# Residue replacements in a nanobody designed against a helix-turn-helix protein

The target was a helix-turn-helix (HTH) domain-containing protein from Chitinophagaceae, possibly one domain of a longer chain. The site lay on a mostly helical surface, approached by the three binding loops (CDR1 to CDR3) of a nanobody.

Target sequence: MTTDIFDRIKRIDRLIQTKGTGTAGELAEKLCISRAQTYEYLNLMKDFGAPIKYCKYRQSYYYEEEGSFITSFINKRVLAERI

Starting nanobody: QVQLVESGGGLVQAGGSLRLSCAASGRSFSDYTMGWFRQAQGKEREFVATITGFLGITYYTNSVKGRFTISRDDATNTVYLQMNSLKPEDTAIYYCAAFGPETSRAERRPENVDYWGQGTQVTVSS

Predicted starting complex, target first:
Amino acid sequence: MTTDIFDRIKRIDRLIQTKGTGTAGELAEKLCISRAQTYEYLNLMKDFGAPIKYCKYRQSYYYEEEGSFITSFINKRVLAERI
Amino acid sequence: QVQLVESGGGLVQAGGSLRLSCAASGRSFSDYTMGWFRQAQGKEREFVATITGFLGITYYTNSVKGRFTISRDDATNTVYLQMNSLKPEDTAIYYCAAFGPETSRAERRPENVDYWGQGTQVTVSS
Repeated sequence: MTTDIFDRIKRIDRLIQTKGTGTAGELAEKLCISRAQTYEYLNLMKDFGAPIKYCKYRQSYYYEEEGSFITSFINKRVLAERI
Repeated sequence: QVQLVESGGGLVQAGGSLRLSCAASGRSFSDYTMGWFRQAQGKEREFVATITGFLGITYYTNSVKGRFTISRDDATNTVYLQMNSLKPEDTAIYYCAAFGPETSRAERRPENVDYWGQGTQVTVSS
């Protein structure tokens, strides 16, 4: 089964919202990817502004501010109207 | 352990181009975020560009955007810096760098580099 970047980001976002990621290693296992790849996804989400922190007590990543990582597609008509 | 060896530096006139190469030896090259830093005489080593190992996400310092392109070839364990439209202020020793996968964009600073190359001199004459 092919998994794209956005599907994986959506899954990570849900796990962070519910504080169900586990450690970076446990998250990697849930996603069936390497630890290195998992960090790359987390860092990409941070680059887009997600306030991701890690809580040692809960052993989970969480959002420092309530919210959701929004992955959105902007169609050509919407983009053209804004330019 | 990772060893990094730069090549491709030299003397070039302003407006010219150079391509730097950094050959990496060791295991797990694809796990590392690779990058280039530079140090002009009398200045601190500064960030130029990075490229991530899996997604290939690139970041550039503002002064080189549009002129420099970082790329990597995981089959040959090599990272490149294509430098176009060179200016005298680009004169520096250029260093190849490797960051562990957990290092975020904000942490890509000289003090957090896991492995450095020896450096290659780039001199741009006016």

All structures were predicted, and every effect was judged from the computed interface rather than measured. Residues were numbered sequentially along each chain, without an antibody numbering scheme. Each variant carried replacements in the best nanobody so far, called the parent, which was kept unless a variant improved on it.

## The CDR2 and CDR3 contacts and the CDR1 edge

The first variant combined Leu55 to Phe in CDR2 with Pro101 to Ala in CDR3. Leu55 had rested against target Ile5, Glu40 and Tyr41, and Pro101 against target Ala36. Once both were introduced, the predicted interaction strengthened, and this variant became the parent. In a shifted pose, Phe55 also reached target Leu44 and Leu79. The backbones of nanobody Ala101 and Gly53 gained hydrogen bonds to target Asn43 and Glu40, respectively, although some other contacts were lost. Wider hydrophobic coverage may have helped, but neither replacement was tested alone.

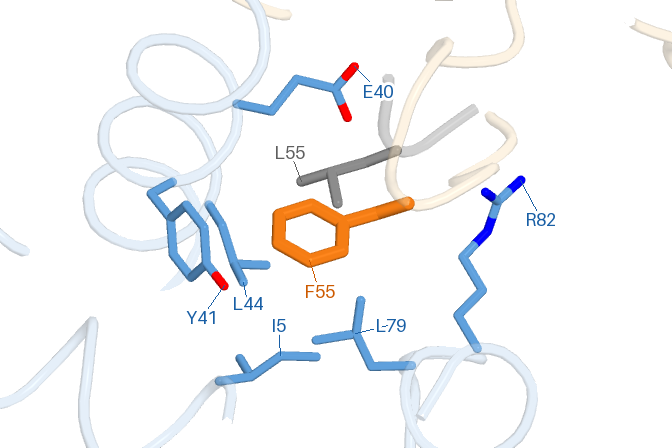
Leu55 to Phe, with the old side chain gray, the new one orange, and target Ile5, Glu40, Tyr41, Leu44, Leu79 and Arg82 blue. Throughout, dashed lines are the polar contacts of just the one model drawn; some don't hold up in repeat predictions, and the text doesn't count them.

Phe55 to Leu, at that hydrophobic patch, was paired with Ser104 to Thr in CDR3, where serine had grazed target Asn43. Under this pair, predicted affinity went down. Leu55 lacked the contacts with target Leu44 and Leu79, and Thr104 only brushed target Asn43 and Lys46. This was consistent with a benefit from the larger ring, though threonine could have contributed.

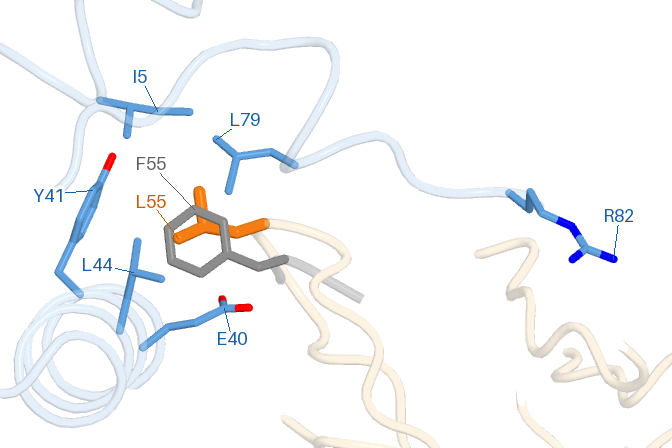
Phe55 to Leu beside target Ile5, Glu40, Tyr41, Leu44 and Leu79.

Asp31 to Val altered a CDR1 residue that lay against target Ala36. It made for a worse predicted binder. The nanobody could not be placed reliably, so contacts offered no explanation.

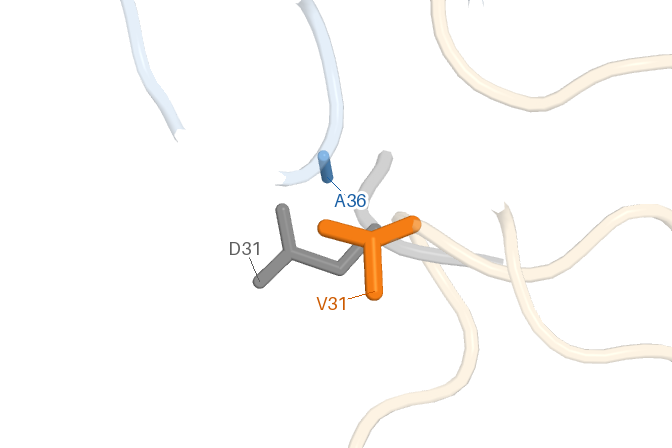
Asp31 to Val with target Ala36.

Ser104 to His revisited the marginal contact with target Asn43. Its computed effect on binding was favorable, and it was carried forward. His104 lay against target Asn43 and Lys46 and hydrogen-bonded to Asp47, which also gained a salt bridge from nanobody Arg105. The longer polar side chain probably spanned a gap that serine and threonine could not.

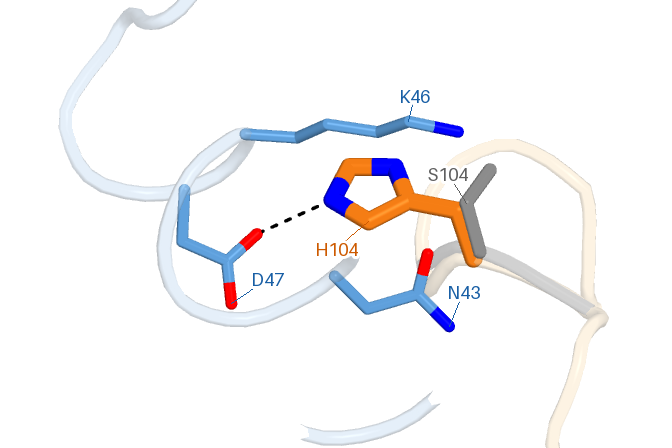
Ser104 to His beside target Asn43, Lys46 and Asp47.

Phe54 to Tyr and Gly56 to Arg were made together in CDR2. Phe54 had contacted target Gln37, Glu40 and Tyr41, whereas Gly56 had no consistent partner. With both introduced, the modelled interaction strengthened, and the variant became the parent. Tyr54 kept the same contacts, Arg56 made no stable ones, and nanobody Tyr59 lost its hydrogen bond to target Asp47. The contacts therefore did not explain the gain.

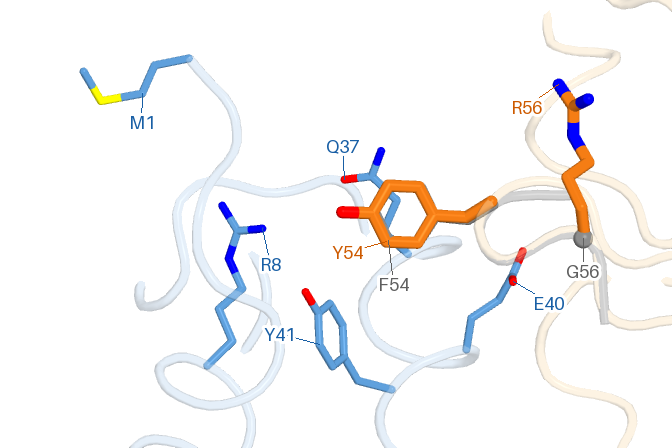
Phe54 to Tyr and Gly56 to Arg with target Met1, Arg8, Gln37, Glu40 and Tyr41.

## The interface margins and the CDR2 aromatic pair

Thr103 to Met was combined with Asp114 to Ala, both in CDR3. Thr103 had skimmed target Asn43, and Asp114 had no lasting contact. Under these replacements, predicted affinity held about steady. Neither new residue engaged the target further, which suggested that both were peripheral.

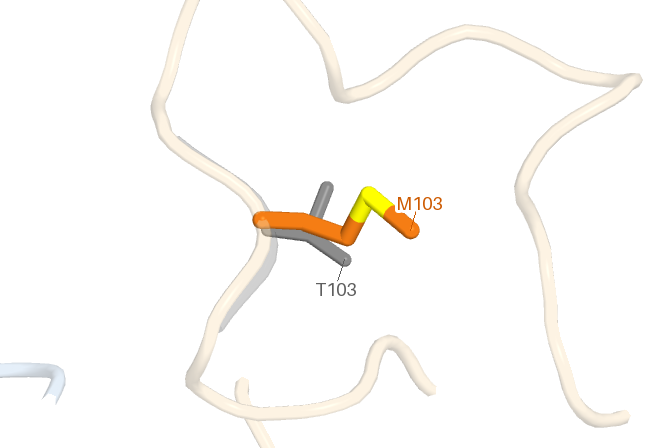
Thr103 to Met, with no target residue near enough to be drawn.

Thr103 to Met, at the fringe of target Asn43, was next paired with Tyr59 to Trp, at a CDR2 position now without a stable partner. The pair made for an essentially unchanged binder in the prediction. Trp59 found no regular contact and Met103 stayed marginal, so the added bulk apparently went unused.

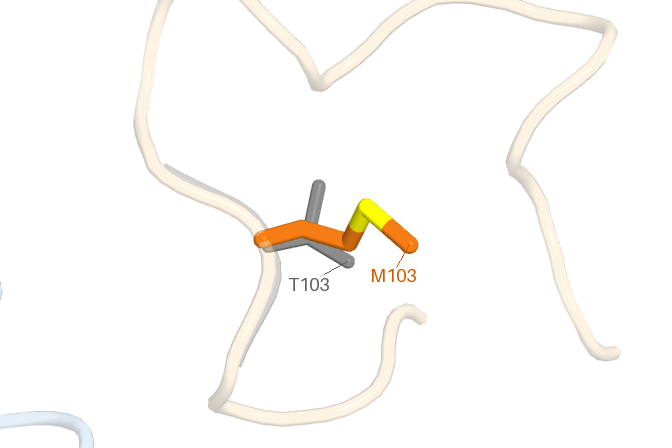
Thr103 to Met in the paired variant, with no target residue in drawing range.

Tyr59 to Trp was then made alone at the same unengaged position. Its predicted effect on binding was roughly neutral. The larger ring again formed no persistent contact.

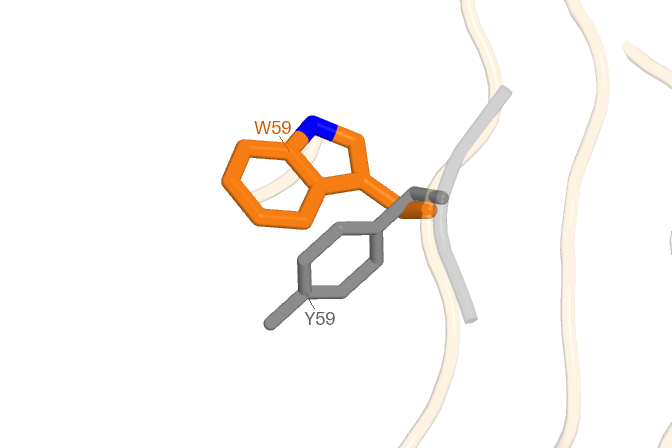
Tyr59 to Trp, with no target residue close enough to show.

Tyr54 to Asn exchanged the ring lying against target Gln37, Glu40 and Tyr41 for a short amide. Once it was introduced, the predicted interaction weakened sharply. Asn54 kept the backbone hydrogen bond to target Glu40 and added one from its side chain, but lost contact with target Tyr41. Aromatic packing appeared to be worth more here than an extra polar bond.

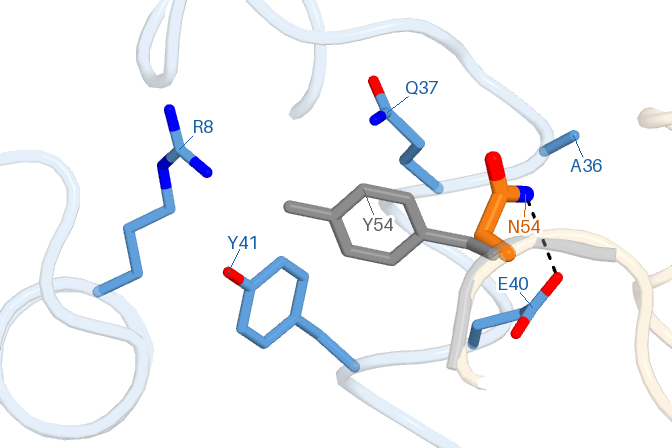
Tyr54 to Asn beside target Gln37, Glu40 and Tyr41.

Tyr59 to Trp and Asp114 to Ala together changed two residues without stable target contacts. Under this combination, computed affinity stayed about level. Both positions remained unengaged, which probably explained their tolerance.

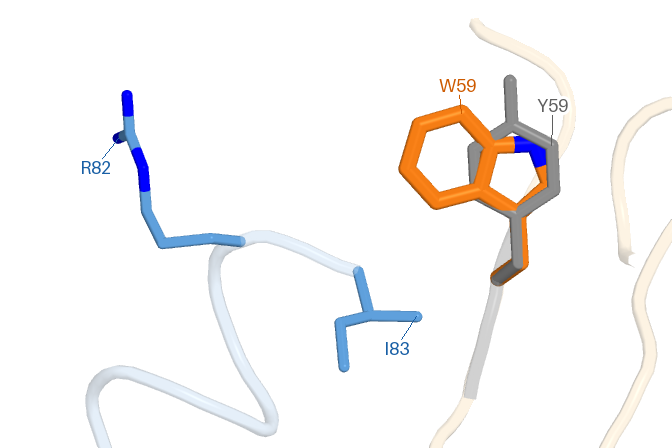
Tyr59 to Trp with target Arg82 and Ile83, the parent being laid onto the variant's pose.

Phe55 to Tyr was joined by Glu102 to Thr in CDR3. In this parent, Phe55 touched target Ile5, Glu40, Tyr41 and Leu44, and Glu102 lay against target Tyr39. The pair made for a far worse predicted binder. No dependable pose emerged. A hydroxyl may have been costly to bury in the hydrophobic patch, or the shorter threonine may have fallen short of target Tyr39, but these possibilities could not be separated.

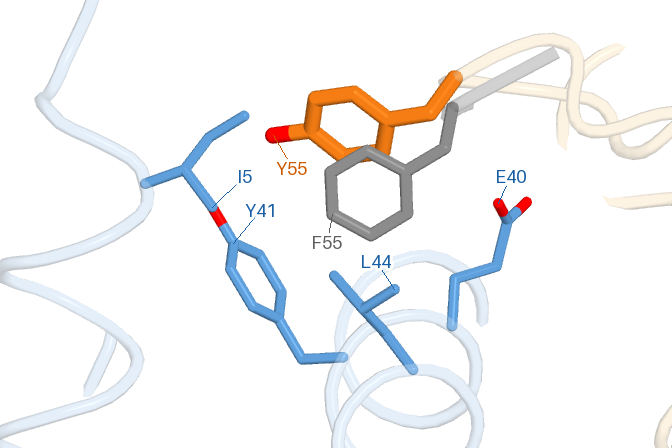
Phe55 to Tyr, laid onto the parent's pose, with target Ile5, Glu40, Tyr41 and Leu44.

Thr103 to Met was also made singly, at the glancing contact with target Asn43. Its modelled effect on binding was about neutral. Methionine likewise only grazed that residue, apparently adding no useful packing.

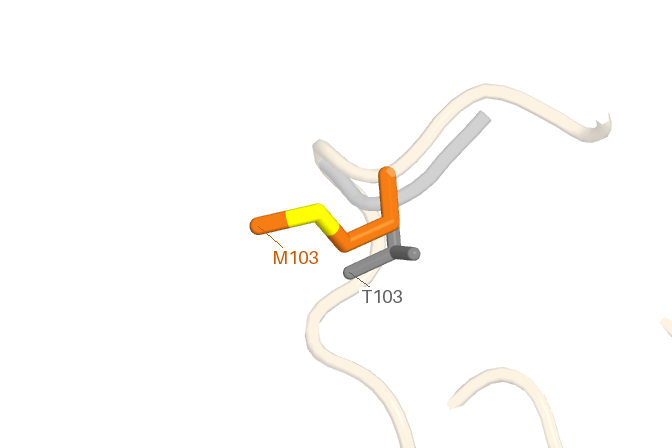
Thr103 to Met alone, with no target residue near enough to appear.

## The helix face from target Ala36 to Asp47

His104 to Tyr replaced a ring that lay against target Asn43 and hydrogen-bonded to Asp47. Once it was introduced, the predicted interaction persisted essentially unaltered, and histidine was retained. Tyr104 contacted target Asn43, Lys46 and Asp47 and bonded to both the side chain and backbone of Asp47. Either polar ring seemed able to span the gap, with no evident benefit from the additional contacts.

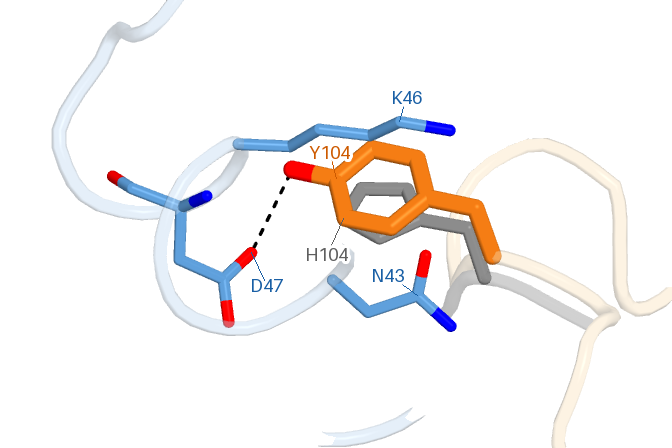
His104 to Tyr beside target Asn43, Lys46 and Asp47.

Thr52 to Tyr was combined with Tyr54 to Phe in CDR2. Thr52 had hydrogen-bonded to target Glu40, and Tyr54 had covered target Gln37, Glu40 and Tyr41. Under this pair, predicted affinity fell steeply. Tyr52 leaned against target Glu40 but bonded instead to target Asp47, as did nanobody Tyr59, while Phe54 lost its packing against Glu40. Loss of the compact hydrogen-bond donor was a plausible cause, although it was not isolated.

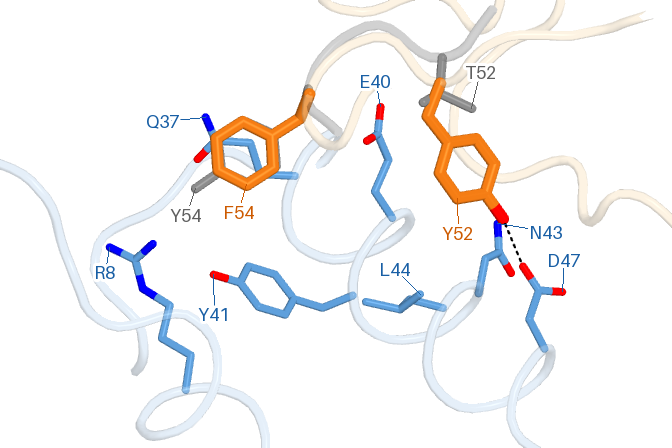
Thr52 to Tyr and Tyr54 to Phe with target Gln37, Glu40, Tyr41 and Asp47.

Tyr54 to Phe and Phe55 to Gly changed the two rings that together covered target Ile5, Gln37, Glu40, Tyr41 and Leu44. They made for a much poorer binder in the prediction. The complex could not be modelled with confidence. Glycine presumably removed hydrophobic packing and may also have loosened the loop.

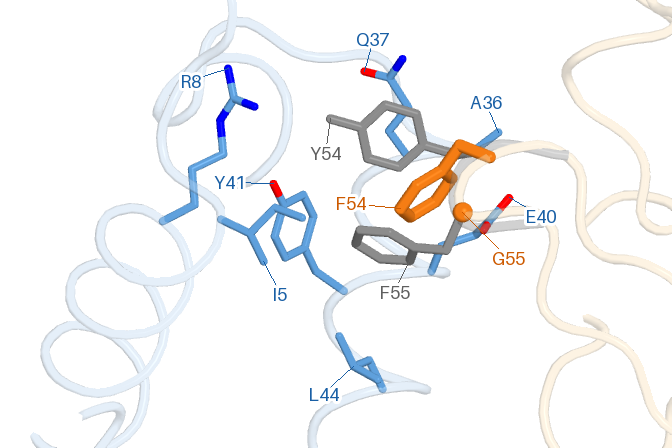
Tyr54 to Phe and Phe55 to Gly, laid onto the parent's pose, with target Ile5, Gln37, Glu40, Tyr41 and Leu44.

Tyr54 to Phe was then paired with Phe55 to Leu over the same target surface. The predicted effect on binding was detrimental. Both backbone bonds to target Glu40 survived, but Phe54 no longer packed against it. Leu55 fell short of target Leu44, which nanobody Ile57 touched instead. Leucine appeared to stand in only partly for the ring, though the change at position 54 may also have mattered.

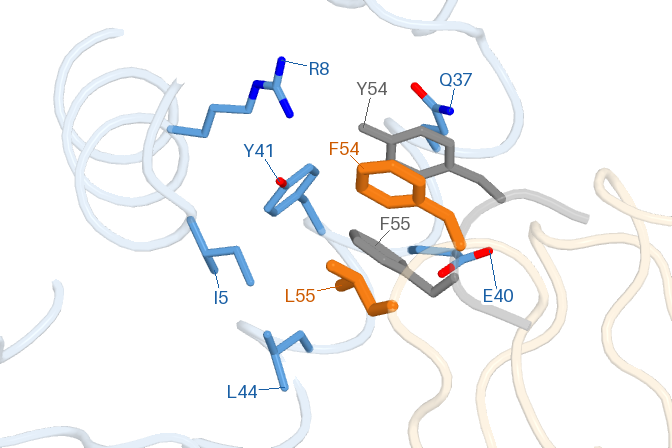
Tyr54 to Phe and Phe55 to Leu with target Ile5, Gln37, Glu40, Tyr41 and Leu44.

Ala101 to Val enlarged a residue that touched target Ala36 and bonded through its backbone to target Asn43. With valine introduced, the computed interaction weakened greatly. Val101 kept both contacts and also met target Glu40, so no lost contact accounted for the result. Its branched side chain may have crowded the glutamate held by CDR2.

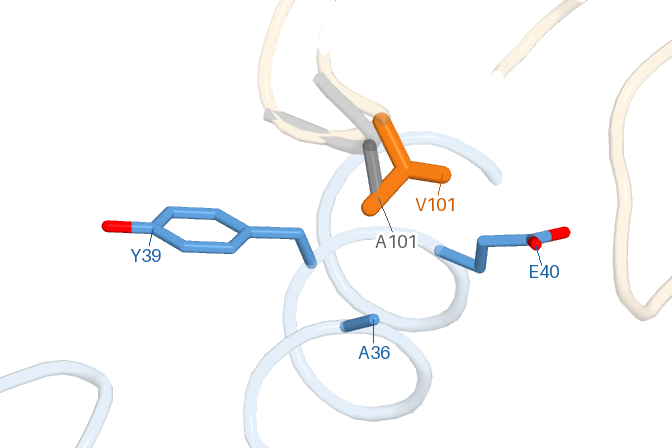
Ala101 to Val beside target Ala36, Tyr39 and Glu40.

Tyr54 to Phe and His104 to Ser restored two starting residues. Tyr54 had contacted target Gln37, Glu40 and Tyr41, and His104 had engaged target Asn43 and Asp47. Under these replacements, predicted affinity went down. Phe54 kept its contacts, but Ser104 only brushed target Asn43, and target Asp47 lost both the hydrogen bond and its salt bridge with nanobody Arg105. Position 104 was therefore the likelier cause.

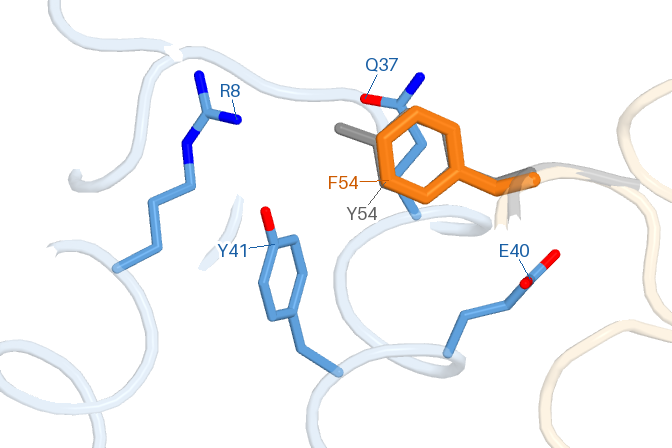
Tyr54 to Phe with target Arg8, Gln37, Glu40 and Tyr41.

## The whole interface

The best design overall carried Phe54 to Tyr, Leu55 to Phe, Gly56 to Arg, Pro101 to Ala and Ser104 to His. It was predicted to bind far better than the starting nanobody, with moderate confidence in the modelled interface.

Final nanobody: QVQLVESGGGLVQAGGSLRLSCAASGRSFSDYTMGWFRQAQGKEREFVATITGYFRITYYTNSVKGRFTISRDDATNTVYLQMNSLKPEDTAIYYCAAFGAETHRAERRPENVDYWGQGTQVTVSS

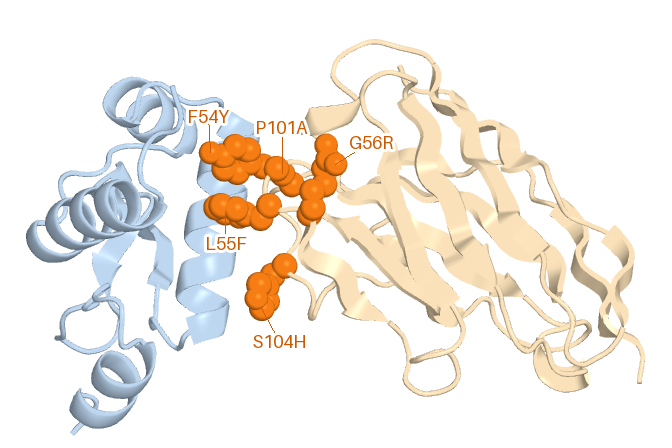
The final complex, with the target pale blue, the nanobody pale orange and the side chains that differ from the start as orange spheres.

The predictions favored a binder that held target Glu40 through hydrogen bonds from a compact Thr52 and the backbone of residues 53 to 55. Around these bonds, they favored an aromatic residue at 54 against target Tyr41 and phenylalanine at 55 against target Ile5 and Leu44. In CDR3, they preferred a small alanine at 101 and a hydrogen-bonding ring, histidine or tyrosine, at 104 to engage target Asp47 alongside nanobody Arg105. Nanobody Asp31 and Glu102 completed the interface at target Ala36 and Tyr39.

The predictions argued against valine at 31 or 101 and a short amide at 54. On the evidence of paired replacements only, they also disfavored tyrosine at 52, threonine at 102, and leucine, glycine or tyrosine at 55. The replacements tried at the peripheral positions 59, 103 and 114 offered no predicted gain.